Side-chain substitutions in a nanobody against a MoaD family protein

The starting design is a nanobody (VHH) modelled against a MoaD family protein from a Candidatus Bathyarchaeota archaeon. All structures and effects are computed, with each effect taken from a comparison of predicted interfaces, and none is measured.

Target: MSVRVRVLLHANFRETVGKREIIEEINSNSTLRDILDKLAQKYGRDFKQIVDPGTGAISLEFLVSINGRIMRDANVKLNNDDVLILSIPVGGG

Starting design: QVQLQESGGGLVQPGGSLRLSCIASGRTSSIDFVGWFRQVPGKERTFVSGIFLALDSTYYVNSVKGRFTISRDRAKNTVYLQMNSLKPEDTAVYYCAALTFEFVDEYWGQGTQVTVSS

The predicted pose of the binder on its target:
Amino acid sequence: MSVRVRVLLHANFRETVGKREIIEEINSNSTLRDILDKLAQKYGRDFKQIVDPGTGAISLEFLVSINGRIMRDANVKLNNDDVLILSIPVGGG
Amino acid sequence: QVQLQESGGGLVQPGGSLRLSCIASGRTSSIDFVGWFRQVPGKERTFVSGIFLALDSTYYVNSVKGRFTISRDRAKNTVYLQMNSLKPEDTAVYYCAALTFEFVDEYWGQGTQVTVSS
């Protein structure tokens, strides 16, 4: 079974991908980490830096939210129609 | 340090219209994104529409595209959701949320009920 997740891209992520949003279809048991890894494979290392590979923690240098809730741990399950926002903090540059 | 207050919900017949308002107060200059989310009892809260305030970039889920319009009045620190051609499946509690990128915070309103019923 698969789920569709909408990813809203802001700041440098929007520039790197060249799109305001993308739709990812993923396995129903996939986590936020899995989708971020998929984006890193597609678009490069900017997406690799979001998650600490040893802990699954989301770096404080990035804003990641699911459905408006800020995420600090990438080891969370994704649901169908989830909306992710990827950006960097303003002034945190 | 951001407070959000929704208004504009109510009971409306199918095909009708409502306009929701989300008034922000406090440190409103720190708000980077405002979104509308809706929740049906027993289900997870889902995204409806959002706006990045820097360039007024607007987003919609497919089920509301063409029927809902998000806009804002910068002077009044208010974000609107104009909801046209309402359907029974739009019935939900609608919440606005604000994200501050610099402080990496989220703020939520209390929600406003929208009921579409004959």

Numbering is sequential along each chain. The binder's CDR1 and CDR2 lie against target strand residues L8, E21 and I85 and nearby H10 and R20. CDR3 covers target H10, L63, R69, I70, S87 and P89, while framework aromatics meet N67, G68 and V83. Substituted positions always belong to the binder, and each mutant is made from and compared with the working design, the best so far.

Mutant 1. F to W at position 101 replaces a CDR3 ring that contacts target H10, L63, S87 and P89. The mutant is predicted to bind more weakly and is dropped. It has no reliable placement on the target, perhaps because the larger indole does not fit this site.

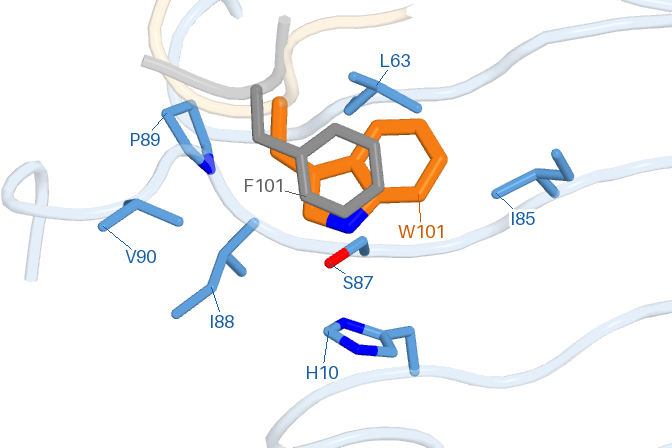
F to W at 101, overlaid on the earlier pose near target H10, L63, S87 and P89, with the old side chain gray, the new orange and target residues blue. Each close-up shows one of several predicted models, with close polar atoms joined by dashes; the text follows the consensus of the predictions, so the two can differ.

Mutant 2. F to D at position 52 accompanies L to M at position 99. F52 in CDR2 touches target L8, H10 and I85, and L99 in CDR3 touches only I70. The predicted effect is positive, and this becomes the working design. D52 stays against L8 and hydrogen bonds to H10, while M99 reaches L63, S65, G68, I70 and I85, although binder T58 loses a backbone hydrogen bond to target R20. A polar partner for histidine and a flexible chain across a largely nonpolar patch could each help, but their shares cannot be separated.

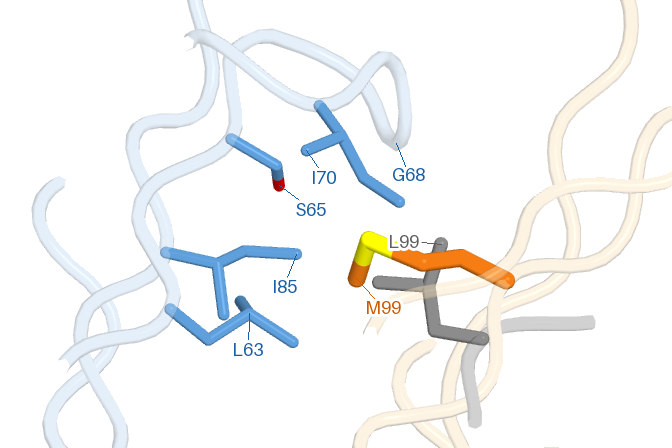
L to M at 99, with target L63, S65, G68, I70 and I85.

Mutant 3. D to F at position 52 is paired with F to T at position 101. D52 hydrogen bonds to target H10, and F101 now lies among H10, L63, I85 and S87. Predicted binding is much weaker, so neither is kept. The docking becomes uncertain, plausibly because the hydrogen bond is removed and threonine covers less surface than a ring.

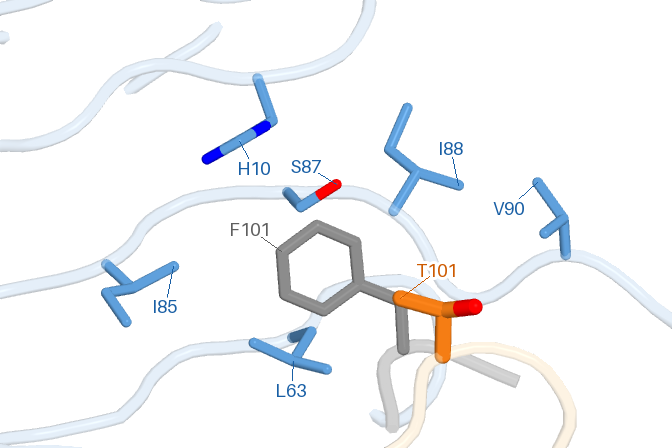
F to T at 101, overlaid on the earlier pose near target H10, L63, I85 and S87.

Mutant 4. The substitutions are S to D at position 29, L to F at position 53 and Y to H at position 59. S29 in CDR1 and L53 in CDR2 make no lasting target contact, whereas Y59 in CDR2 touches R6, L8 and V83 and hydrogen bonds to E21. This mutant is predicted to bind much more tightly, and all three are carried forward. H59 retains R6, L8 and V83 but loses E21, and D29 and F53 remain off the interface. Binder A54 gains a backbone hydrogen bond to target R20, and binder K65 no longer sits near the like-charged target R6. CDR2 may be better seated, though no single substitution can be credited.

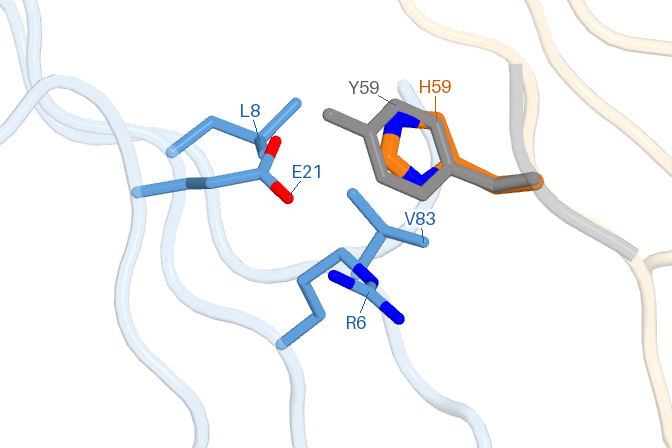
Y to H at 59, with target R6, L8, E21 and V83.

Mutant 5. F to I at position 33 comes with F to M at position 101. F33 in CDR1 rests against target N67, G68 and I85, and F101 shares I85 while also touching H10, L63 and S87. The predicted effect is strongly negative, and the pair is discarded. No dependable complex emerges, suggesting that hydrophobicity alone may not replace a flat ring at one or both sites.

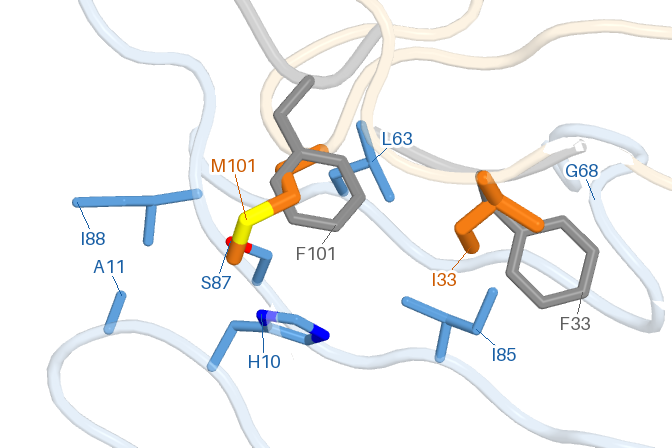
F to M at 101 and F to I at 33, overlaid on the earlier pose near target H10, L63, G68, I85 and S87.

Mutant 6. D to F at position 52, S to D at position 57 and F to Y at position 101 are combined. D52 and F101 flank target H10, while S57 in CDR2 grazes L8 and E21. The mutant is predicted to bind far more weakly and is set aside. Its position on the target is unresolved. The missing aspartate, a new negative charge near E21 or a poorly accommodated tyrosine hydroxyl could be responsible.

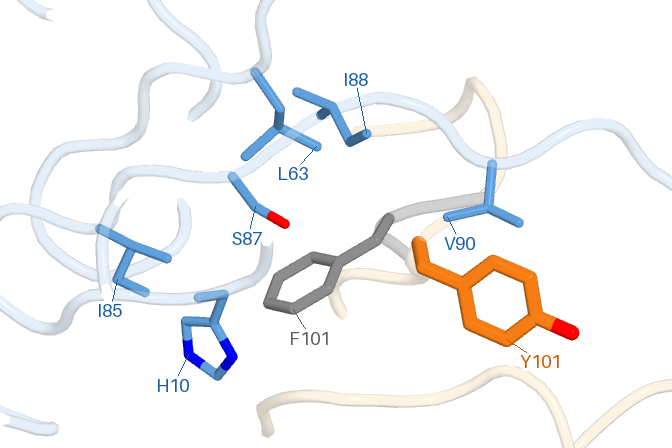
F to Y at 101, overlaid on the earlier pose near target H10, L63, I85 and S87.

Mutant 7. T to P at position 100 alters a CDR3 residue that only brushes target L63. The predicted effect is large and negative, so T100 stays. The complex is no longer well defined. Proline restricts the backbone and lacks an amide hydrogen, which may displace the neighbouring M99 and F101.

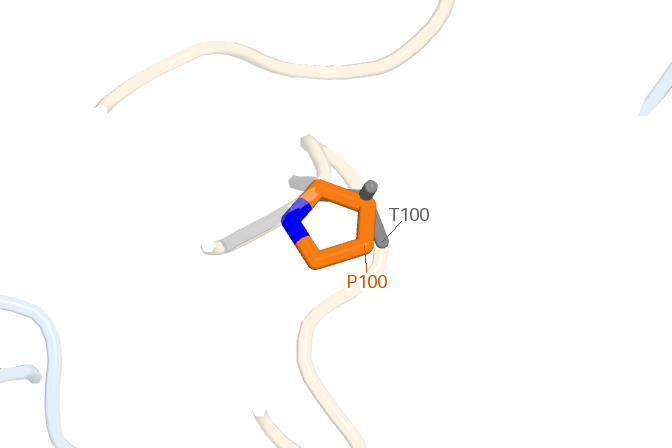
T to P at 100, overlaid on the earlier pose, with no target residue close enough to draw.

Mutant 8. E to D at position 106 shortens a CDR3 side chain. E106 lies against target R69, forms a salt bridge with it and hydrogen bonds to the I70 backbone. Much weaker binding is predicted, and E106 is retained. The mutant cannot be placed with confidence. Since the charge is unchanged, the likely problem is reach, aspartate being one methylene shorter.

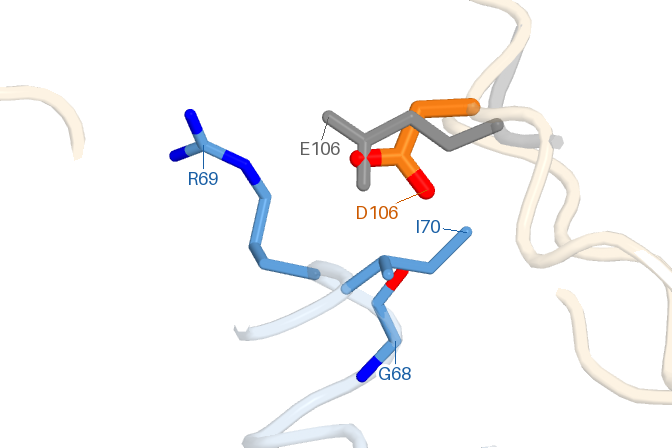
E to D at 106, overlaid on the earlier pose beside target G68, R69 and I70.

Mutant 9. F to Y at position 103 adds a hydroxyl to a CDR3 residue with no persistent target contact. The predicted effect is negative, and F103 stays. Y103 also makes no stable contact, but the backbone hydrogen bond from binder A54 to target R20 disappears. The contacts do not explain this distant change.

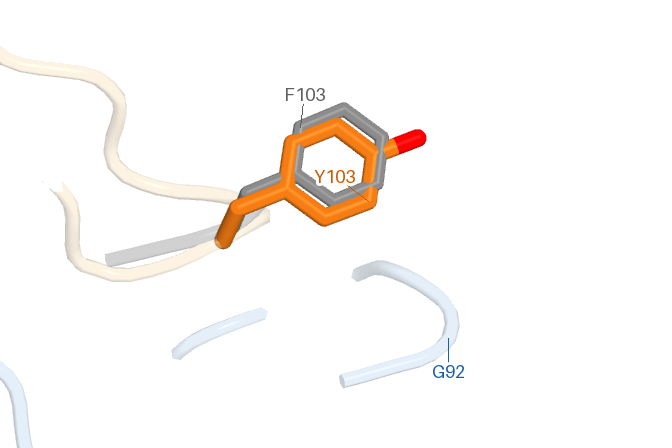
F to Y at 103, with target G92.

Mutant 10. D to E at position 105 lengthens a CDR3 side chain that skims target I70. The mutant is predicted to bind more tightly and becomes the working design. E105 touches I70 just as lightly, so the contacts offer no explanation.

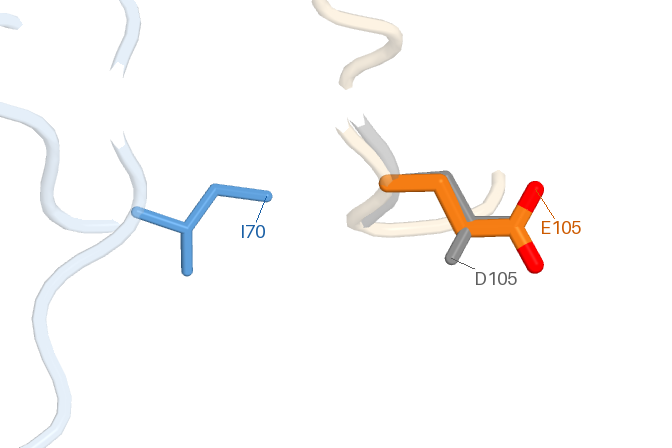
D to E at 105, with target I70.

Mutant 11. This combines D to L at position 52, H to E at position 59 and M to Y at position 99. D52 hydrogen bonds to target H10, H59 touches R6, L8 and V83, and M99 spans the patch around L63, I70 and I85. The predicted effect is strongly negative, and none is kept. No clear binding mode remains. Leucine cannot supply the hydrogen bond, glutamate brings a like charge toward target E21, and tyrosine may be too bulky, but the cause is not isolated.

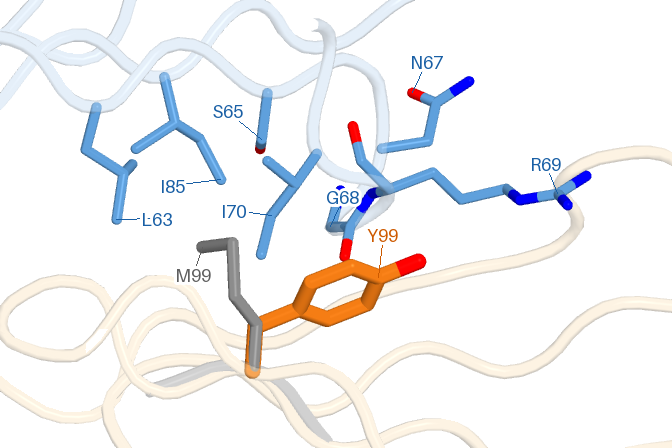
M to Y at 99, overlaid on the earlier pose near target L63, S65, G68, I70 and I85.

Mutant 12. E to Y at position 105 replaces the acid at the edge of target I70. Binding is predicted to be far weaker, so E105 remains. Y105 has no sustained target contact, binder M99 loses target L63, and binder E102 loses target G91. This position may influence how CDR3 sits, despite contributing little contact itself.

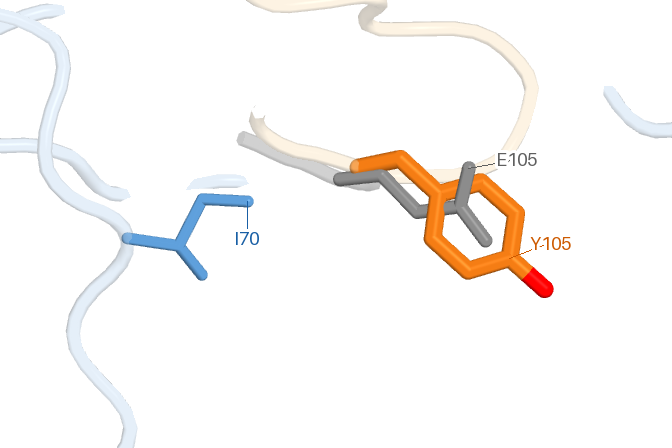
E to Y at 105, with target I70.

Mutant 13. E to I at position 106 replaces the residue that lies against target R69 and hydrogen bonds to the I70 backbone. The mutant is predicted to bind much more weakly and is dropped. Its docking is unreliable. Isoleucine has no side-chain hydrogen bond acceptor, and together with mutant 8 this suggests that both the carboxylate and its reach matter.

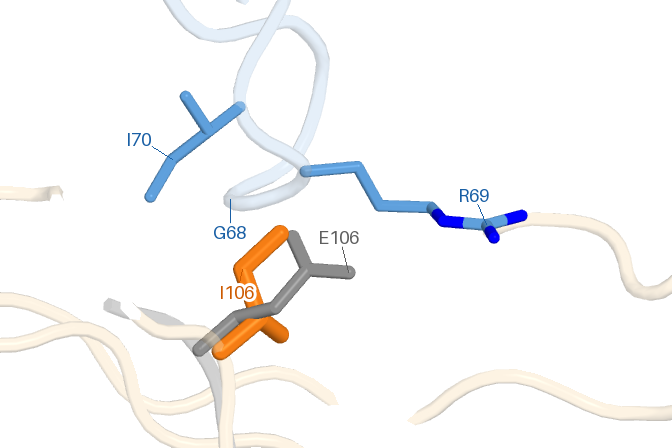
E to I at 106, overlaid on the earlier pose beside target G68, R69 and I70.

Mutant 14. L to G at position 55, M to L at position 99 and V to T at position 104 are made together. L55 in CDR2 touches target L8, H10 and R20, with a backbone hydrogen bond to R20. M99 and V104 in CDR3 both contact L63 and I70, and V104 also meets P89. A large negative effect is predicted, leaving the working design unchanged. The mutant finds no settled orientation. Each substitution removes, shortens or makes more polar a nonpolar side chain, so reduced hydrophobic contact is a plausible cause.

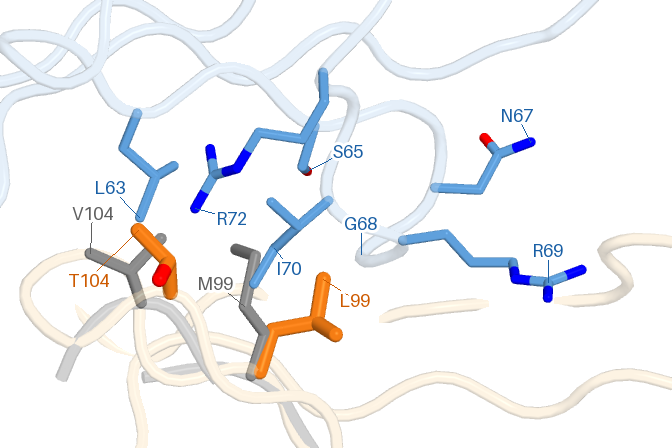
V to T at 104 and M to L at 99, overlaid on the earlier pose near target L63, S65, G68 and I70.

Mutant 15. F to L at position 33 joins S to W at position 57 and V to L at position 104. F33 contacts target N67, G68 and I85, S57 grazes E21, and V104 sits against L63, I70 and P89. The predicted effect is sharply negative, and all three are discarded. The modelled complex is too uncertain to read. Loss of the ring at 33 or crowding by either larger residue may contribute.

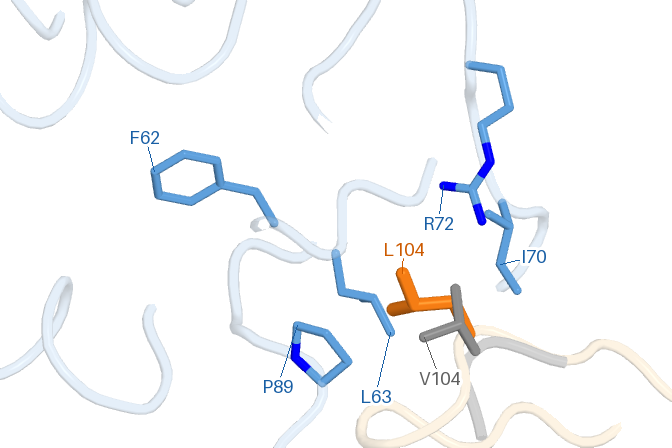
V to L at 104, overlaid on the earlier pose near target L63, I70 and P89.

Mutant 16. D to T at position 52 is made with L to S at position 55. Both original residues contact target L8 and H10, and L55 also engages R20. This mutant is predicted to bind far more weakly and is not kept. It lacks a trustworthy placement, possibly because threonine cannot reproduce the aspartate's hydrogen bond or serine leaves L8 poorly covered.

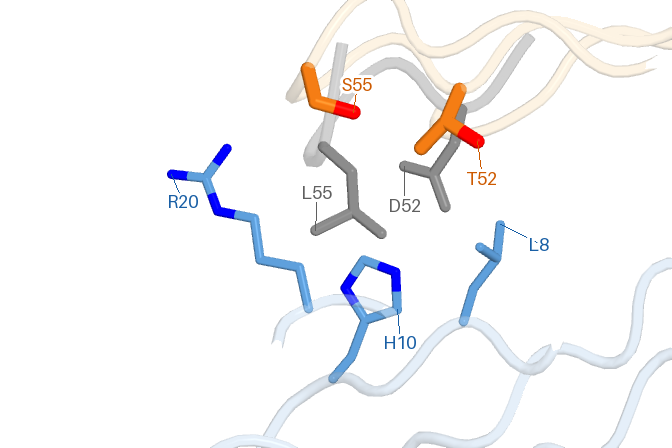
L to S at 55 and D to T at 52, with target L8, H10 and R20.

The best design overall is mutant 10, which carries D29, D52, F53, H59, M99 and E105. Its interface is modelled with confidence, and it is predicted to bind much more tightly than the starting design.

Final design: QVQLQESGGGLVQPGGSLRLSCIASGRTDSIDFVGWFRQVPGKERTFVSGIDFALDSTHYVNSVKGRFTISRDRAKNTVYLQMNSLKPEDTAVYYCAAMTFEFVEEYWGQGTQVTVSS

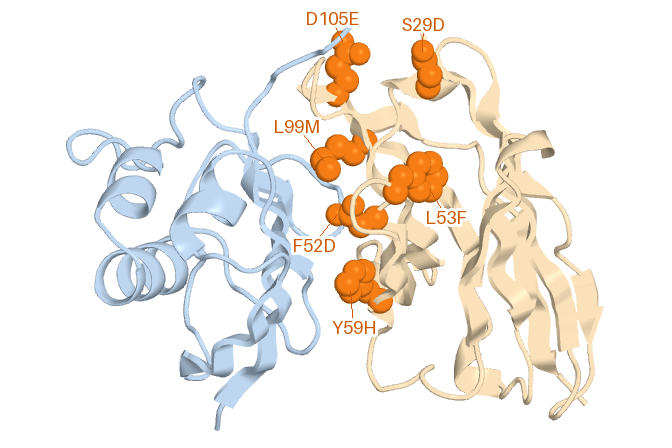
The final complex, with the target pale blue, the binder pale orange and side chains that differ from the start as orange spheres.

The predictions favor a binder that covers the target's nonpolar L8, L63, I70, V83 and I85 with closely fitted side chains and places polar groups beside them. In CDR3, this means flexible M99, phenylalanine at 101, compact V104 and a full-length glutamate at 106 for target R69 and the I70 backbone. Glutamate is also preferred at the peripheral position 105. In CDR1 and CDR2, the favored set is aromatic F33 over target G68 and I85, D52 for hydrogen bonding to H10, nonpolar L55 beside L8 and R20, and H59 beside R6 and V83. Support for positions 33, 52, 55, 59, 99 and 104 comes only from combined substitutions. Framework F37, F47 and W108 add aromatic contacts around target N67, R69 and V83 but are untested. Taken singly, the predictions argue against proline at 100, tryptophan at 101, tyrosine at 103 or 105, and a shorter or nonpolar side chain at 106.